Interviewer: How does a small binder cover a surface where oily helical side chains lie beside charged groups and exposed backbone? That is the problem at this site on a STAS domain-containing protein from Psychrosphaera.

The target sequence is: MSVSFSLENDTLIVAGKLDRFTLGAPTCYRFPVTTGDITLDLSQVENTDTAGLAWLLKLIAHYQLKHQISIINQPQQLLALASISNVLELLPLKNDTRS

The starting minibinder, of 87 residues, is: SLKELFRSFMRKVAEAAGDEDNSEEVSKALEELKKAASENGGGAIENFVSAFQSFIKSMPPSDLKDYLENEDVIDAFADVFERLASR

Modelled complex:
Amino acid sequence: MSVSFSLENDTLIVAGKLDRFTLGAPTCYRFPVTTGDITLDLSQVENTDTAGLAWLLKLIAHYQLKHQISIINQPQQLLALASISNVLELLPLKNDTRS
Amino acid sequence: SLKELFRSFMRKVAEAAGDEDNSEEVSKALEELKKAASENGGGAIENFVSAFQSFIKSMPPSDLKDYLENEDVIDAFADVFERLASR
């Protein structure tokens, strides 16, 4: 199992590797149904590449249609990739408000 | 719509990935995508397109084909391209 979702209250926990080897399966794009605003917890993400970044941005866009979503525990690898790829501003990072 | 335009170019990349000897055809499809992105969105999209090109070229052909068979994958990348092109 490479990518999994756990929804605990308003926290959606994503676990596993977010890369081209795990994110080709259609089930990865069946995002859990939620009833309100969510916090996306990336603390258990082990690795990511461009496929993982695109997948994540689609997940964010999916929930932003009806809800506010924020991200916590984002890996440094993800932030570096998003910066290099010029999509960092598309990530609703909750922790960016801290000094 | 701009998303549909990018989706059509992503499908061209996916079709090229299905060919037996696909590295050159994938490169041609990616250059078409890059051109469409530049024509419709300007230079802000260039870094993501370059990252996408490197990512695609790093995959073995069979893995690339399996990955791009999923229309949700195509839609995910098209959505990112559209959002960057609109900036």
């Amino acid at each position: 199992m490479s990518v999994s979702f756990s929804l605990e209250n308003d926290t959606l926990i994503v676990a596993g590797k977010l890369d081209r080897f795990t994110l080709g399966a259609p089930t990865c794009y069946r995002f859990p149904v939620t009833t309100g605003d969510i916090t996306l917890d990336l603390s258990q993400v082990e690795n990511t590449d461009t496929a993982g970044l695109a997948w994540l941005l689609k997940l964010i866009a999916h929930y932003q249609l009806k809800h506010q979503i924020s991200i916590i525990n984002q890996p440094q690898q993800l932030l570096a990739l998003a910066s290099i790829s010029n999509v960092l501003e598309l990530l609703p990072l909750k922790n960016d408000t801290r000094s | 719509s701009l998303k549909e335009l990018f989706r059509s170019f992503m499908r061209k990349v996916a079709e090229a990935a299905g060919d037996e000897d696909n590295s050159e055809e994938v490169s041609k499809a990616l250059e078409e995508l890059k051109k469409a992105a530049s024509e419709n969105g300007g230079g802000a999209i260039e870094n993501f397109v370059s990252a996408f090109q490197s990512f695609i070229k790093s995959m073995p052909p069979s893995d690339l084909k399996d990955y791009l068979e999923n229309e949700d994958v195509i839609d995910a990348f098209a959505d990112v391209f559209e959002r960057l092109a609109s900036r």

Designer: It meets the target through helices 3, 4 and 5 and nearby loops. Every structure and outcome here is predicted, and none is measured.

Interviewer: The first step is F52->S + D63->W + V80->M. F52 in helix 3 grazes target T50, D63 in helix 4 grazes target F21, and V80 in helix 5 rests against target A54 and L57. What happens?

Designer: It ranks worse than the start, which remains the running best. The variant has no reliable placement on the target, and no single substitution can be blamed.

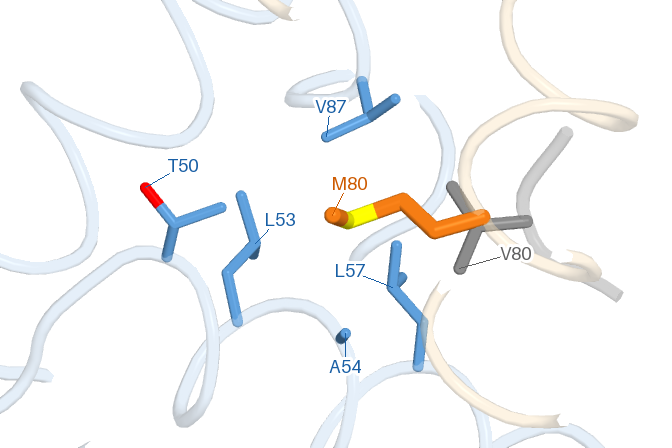
V80->M near target A54 and L57, with the old side chain gray, the new one orange and target residues blue. Only one of the repeated predictions is pictured each time, with dashes for its possible hydrogen bonds; the text counts only contacts that most of the models share.

Interviewer: What about L84->F, where the helix 5 leucine leans on target V87?

Designer: That comes out behind in the prediction. Its contacts are uncertain, but a rigid ring may be too bulky here.

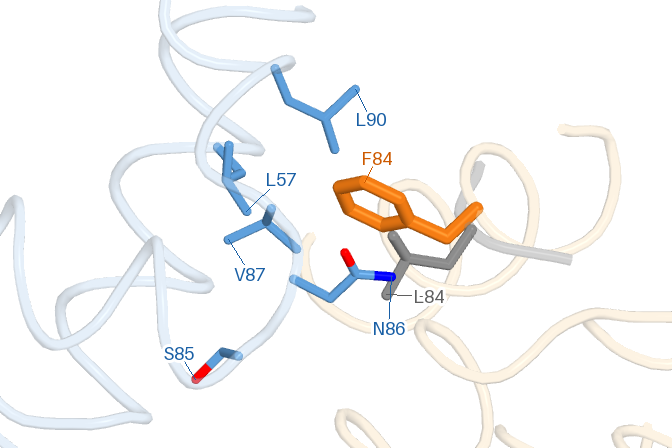
L84->F, laid onto the earlier pose, near target V87 and L90.

Interviewer: D72, also in helix 5, lies against target Y29. How does D72->R do?

Designer: It ranks worse, with no dependable pose. Reversing the charge may be unfavorable on a helix that passes target K58.

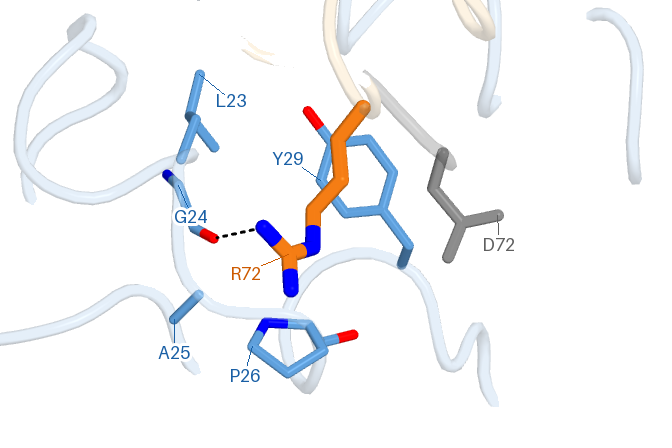
D72->R near target P26 and Y29.

Interviewer: And F48->R? This helix 3 ring covers target T50 and S85.

Designer: It is predicted to weaken binding greatly. The docking is unresolved, though burying a charge in place of a hydrophobic ring would plausibly be costly.

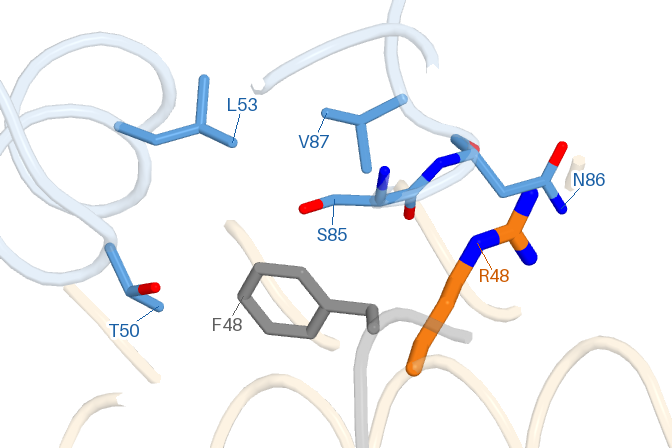
F48->R, laid onto the earlier pose, near target T50 and S85.

Interviewer: S58 in helix 3 just brushes target R20. What does S58->I do?

Designer: It comes out behind and cannot be placed with confidence. A branched, oily side chain may be a poor neighbor for that arginine.

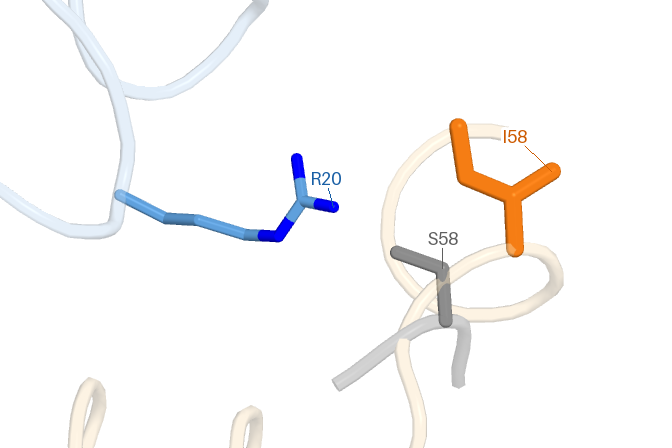
S58->I beside target R20.

Interviewer: Take F55->W + D75->Y + A76->S. F55 in helix 3 contacts target R20, D49, T50 and A51. In helix 5, D75 forms a salt bridge with target K58, which A76 also touches.

Designer: The set ranks far worse, leaving no trustworthy pose. Losing the charge pair or crowding in a larger ring could each contribute.

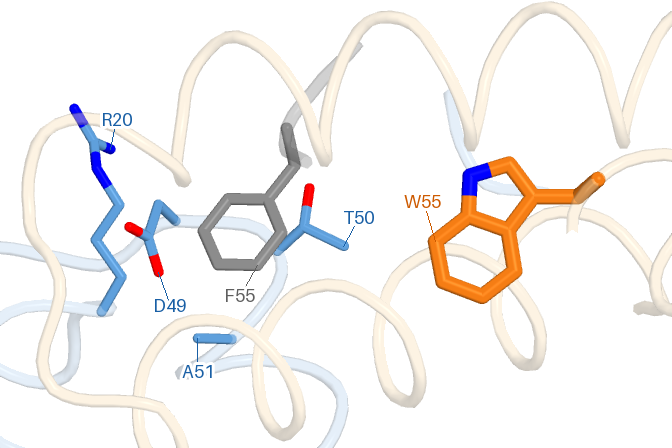
F55->W, laid onto the earlier pose, near target R20, D49 and T50.

Interviewer: How about A44->N + A76->Q + R87->H? A44 in helix 3 makes a backbone hydrogen bond to target N86, and A76 meets target K58. The terminal R87 bonds to the backbone of target N86 and pairs with target E89.

Designer: This falls far behind the running best, still the starting design. Histidine would probably give up the salt bridge, but with three changes and an uncertain pose, the cause stays open.

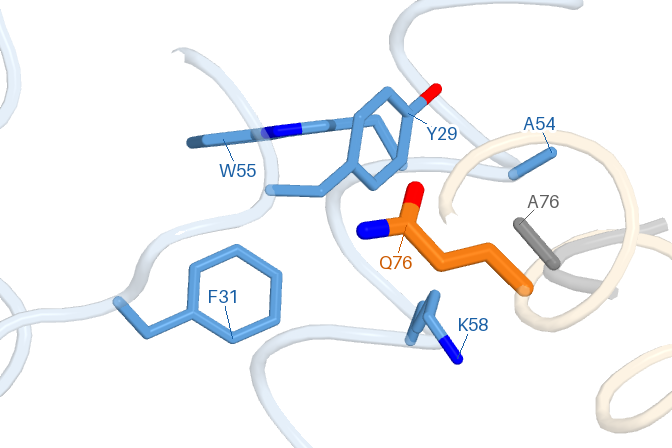
A76->Q, laid onto the earlier pose, near target A54 and K58.

Interviewer: What of F55->D alone, replacing the ring that lies over target R20, D49, T50 and A51?

Designer: It ranks far better and becomes the running best. D55 hydrogen-bonds to both the side chain and backbone of target T50, and has a backbone hydrogen bond with target R20. Binder F48, F52 and M59 gain contact with target L53, T50 and F21, respectively. The carboxylate likely satisfies polar groups that a ring only covers, outweighing the like charge of nearby target D49.

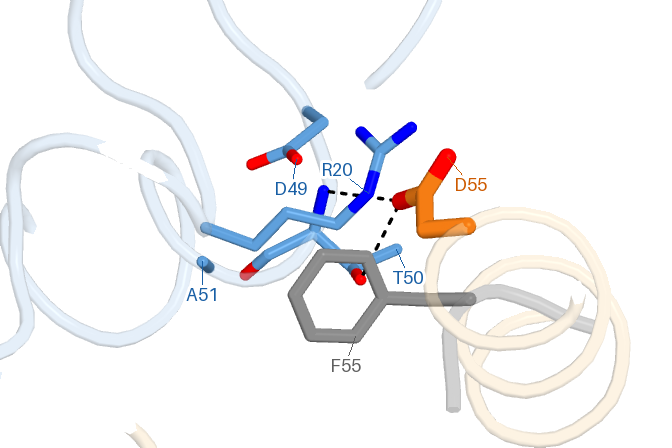
F55->D among target R20, D49, T50 and A51.

Interviewer: In that design, F48 touches target T50, L53, S85 and V87. How does F48->Q fare?

Designer: Predicted binding weakens sharply. Glutamine hydrogen-bonds to target S85 but loses the ring's other partners, and binder R83 leaves target L90. A polar bond apparently cannot replace that broad hydrophobic coverage.

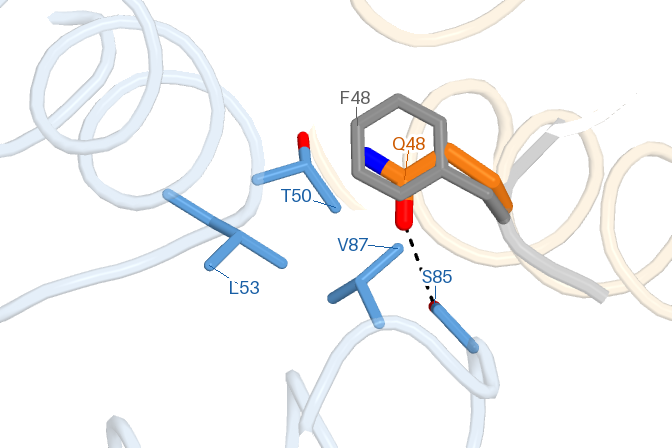
F48->Q near target T50, L53, S85 and V87.

Interviewer: The loop residue N70 hydrogen-bonds to the backbone of target G24. What about N70->I?

Designer: It ranks worse. Isoleucine still touches G24 but cannot make that bond, which probably matters. Binder F48 also loses target V87, and binder Y67 loses target R20.

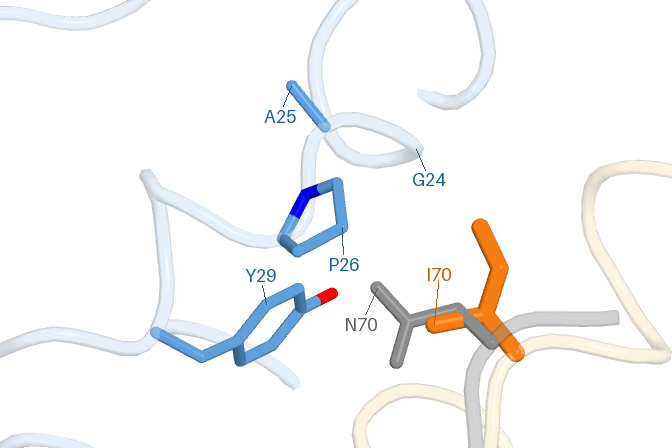
N70->I near target G24 and A25.

Interviewer: Consider M59->Q + D72->G + R87->E. M59, in a loop, contacts target R20 and F21, D72 contacts target Y29 and K58, and R87 pairs with target E89.

Designer: Together they come out far behind. Q59 keeps both partners, but G72 hardly reaches Y29 and E87 has no stable contact. Despite some gains elsewhere, binder F48 also loses target T50. Repulsion from E89 or a helix loosened by glycine might be responsible.

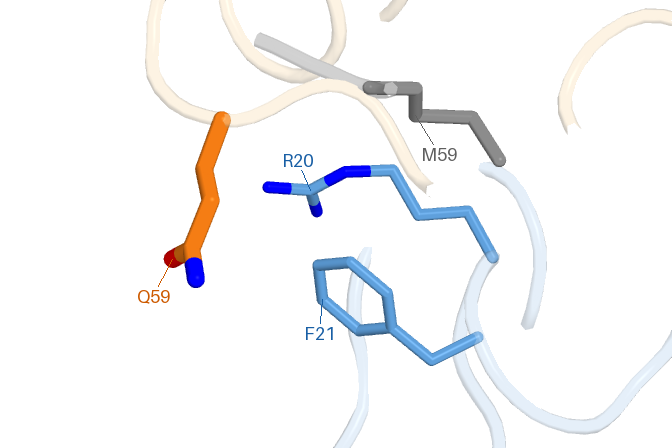
M59->Q near target R20 and F21, with the old binder laid onto the new pose.

Interviewer: And D72->E by itself, at that same contact with target Y29 and K58?

Designer: The ranking is about level, so D72 stays. Glutamate keeps both neighbors and adds a salt bridge to K58, perhaps too exposed to water to be worth much.

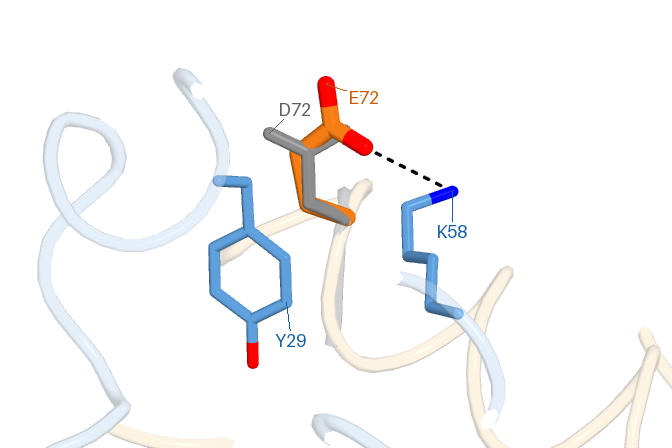
D72->E beside target Y29 and K58.

Interviewer: In helix 5, V80 touches target A54 and L57, E82 has no lasting contact, and L84 touches target V87 and L90. What comes of V80->L + E82->A + L84->I?

Designer: This step is predicted to strengthen binding, and all three substitutions join the running best. L80 meets target L53 and A54, I84 meets target S85, and A82 stays clear. Binder D55 gains a salt bridge with target R20, while binder F48 loses target V87. The helix may seat better, but no one change can take the credit.

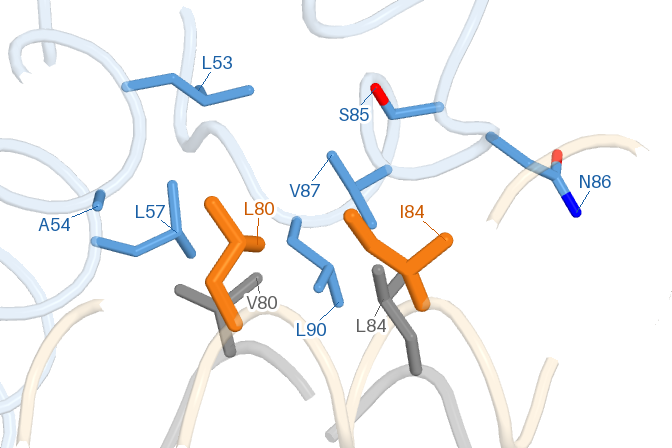
V80->L + L84->I near target L53, A54, S85 and V87.

Interviewer: F77 in helix 5 sits against target T50, A51 and A54. How does F77->H compare?

Designer: It ranks about the same and is not kept. Histidine retains only A54, so the contacts don't explain the tolerance.

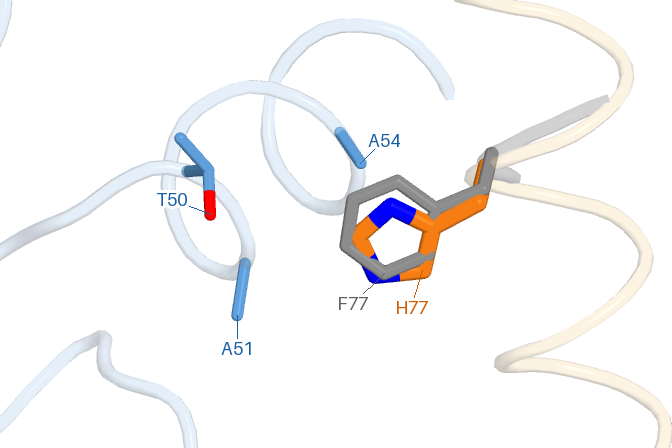
F77->H near target T50, A51 and A54.

Interviewer: What about R87->Q, given the arginine's bond to the backbone of target N86 and its salt bridge with target E89?

Designer: Predicted binding is essentially unchanged, and R87 stays. Glutamine merely touches N86, suggesting that those bonds at the chain's end contribute little.

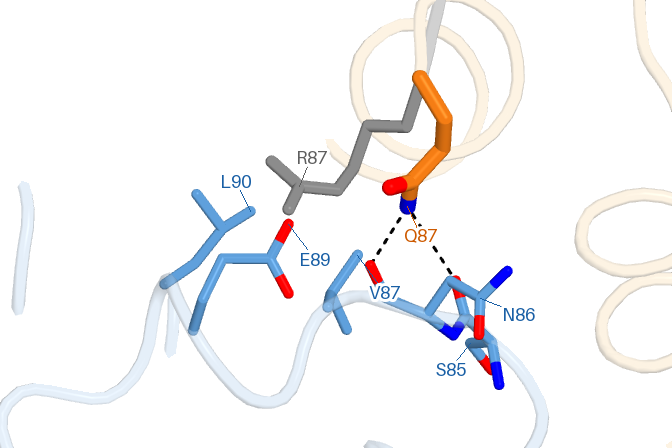
R87->Q near target N86 and E89.

Interviewer: S58 now hydrogen-bonds to target R20. What happens with S58->G?

Designer: It comes out behind. Glycine makes no steady contact, and binder P60 loses target F21. The missing hydroxyl and a more flexible helix are both plausible causes.

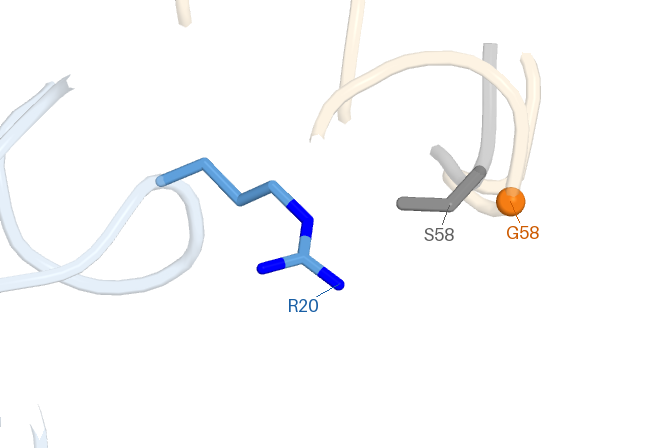
S58->G beside target R20.

Interviewer: Take D55->E + S58->D + Y67->F. D55 bonds to target R20 and T50, S58 bonds to R20, and Y67 in helix 4 lies along target R20, L23, G24 and A51.

Designer: It is roughly a tie, so the running best stands. E55 keeps the hydrogen bonds, the salt bridge to R20 passes to D58, and F67 keeps the tyrosine's partners. Binder P60 loses target F21, but the main chemistry seems preserved.

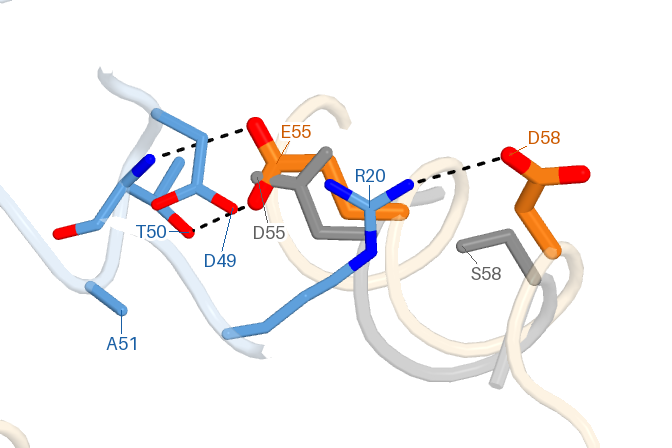
D55->E + S58->D near target R20, D49 and T50.

Interviewer: R83 in helix 5 only skims target L57 and L90. How does R83->L rank?

Designer: About even, and it is not carried forward. Leucine contacts target V87 and L90, while target K58 gains a salt bridge with binder D79 and loses binder D72. These shifts may offset each other.

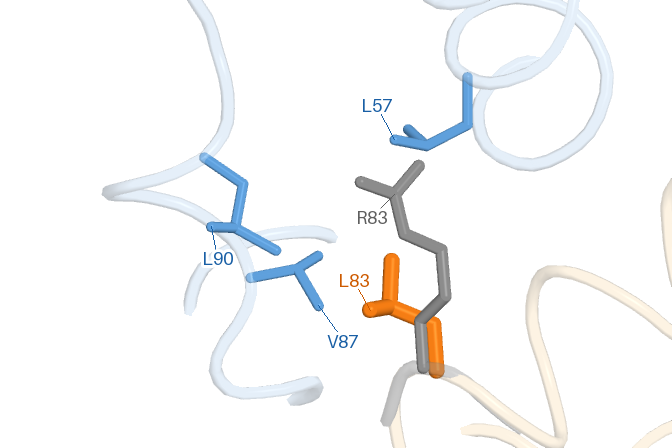
R83->L near target L57, V87 and L90.

Interviewer: Which design is best overall?

Designer: The one carrying F55->D + V80->L + E82->A + L84->I. It ranks far better than the start, with a confidently predicted interface.

Its sequence is: SLKELFRSFMRKVAEAAGDEDNSEEVSKALEELKKAASENGGGAIENFVSAFQSDIKSMPPSDLKDYLENEDVIDAFADLFARIASR

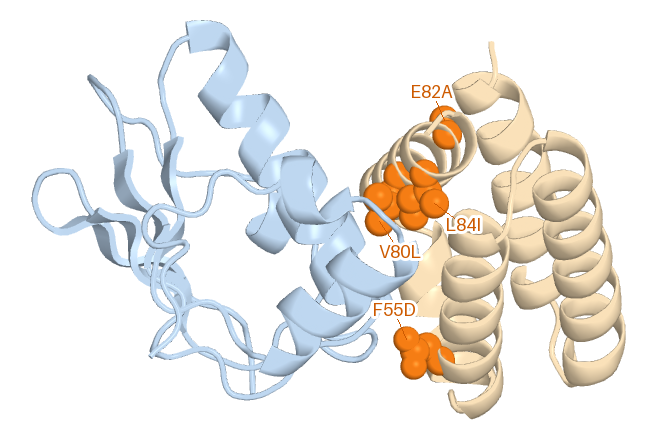
The whole final complex, with the target pale blue, the binder pale orange and side chains that differ from the start as orange spheres.

Interviewer: So what does this target want from a binder?

Designer: The predictions favor a polar anchor beside a hydrophobic patch. The anchor is a carboxylate at binder position 55, bonding to target T50 next to R20. Aspartate gives the large gain, and glutamate is tolerated in combination. Binder positions 58 and 70 favor polar side chains that can bond to target R20 and the G24 backbone. For the patch, the predictions favor phenylalanine at binder position 48, with leucine at 80 and isoleucine at 84 around target L53, A54 and S85, though that pair is supported only together with A82.

They disfavor arginine or glutamine at binder position 48, isoleucine or glycine at 58, isoleucine at 70 and phenylalanine at 84. Position 72 accepts either acid but ranks worse with arginine. Positions 77, 83 and 87 look more forgiving, a reminder that gaining or losing a contact need not change predicted binding.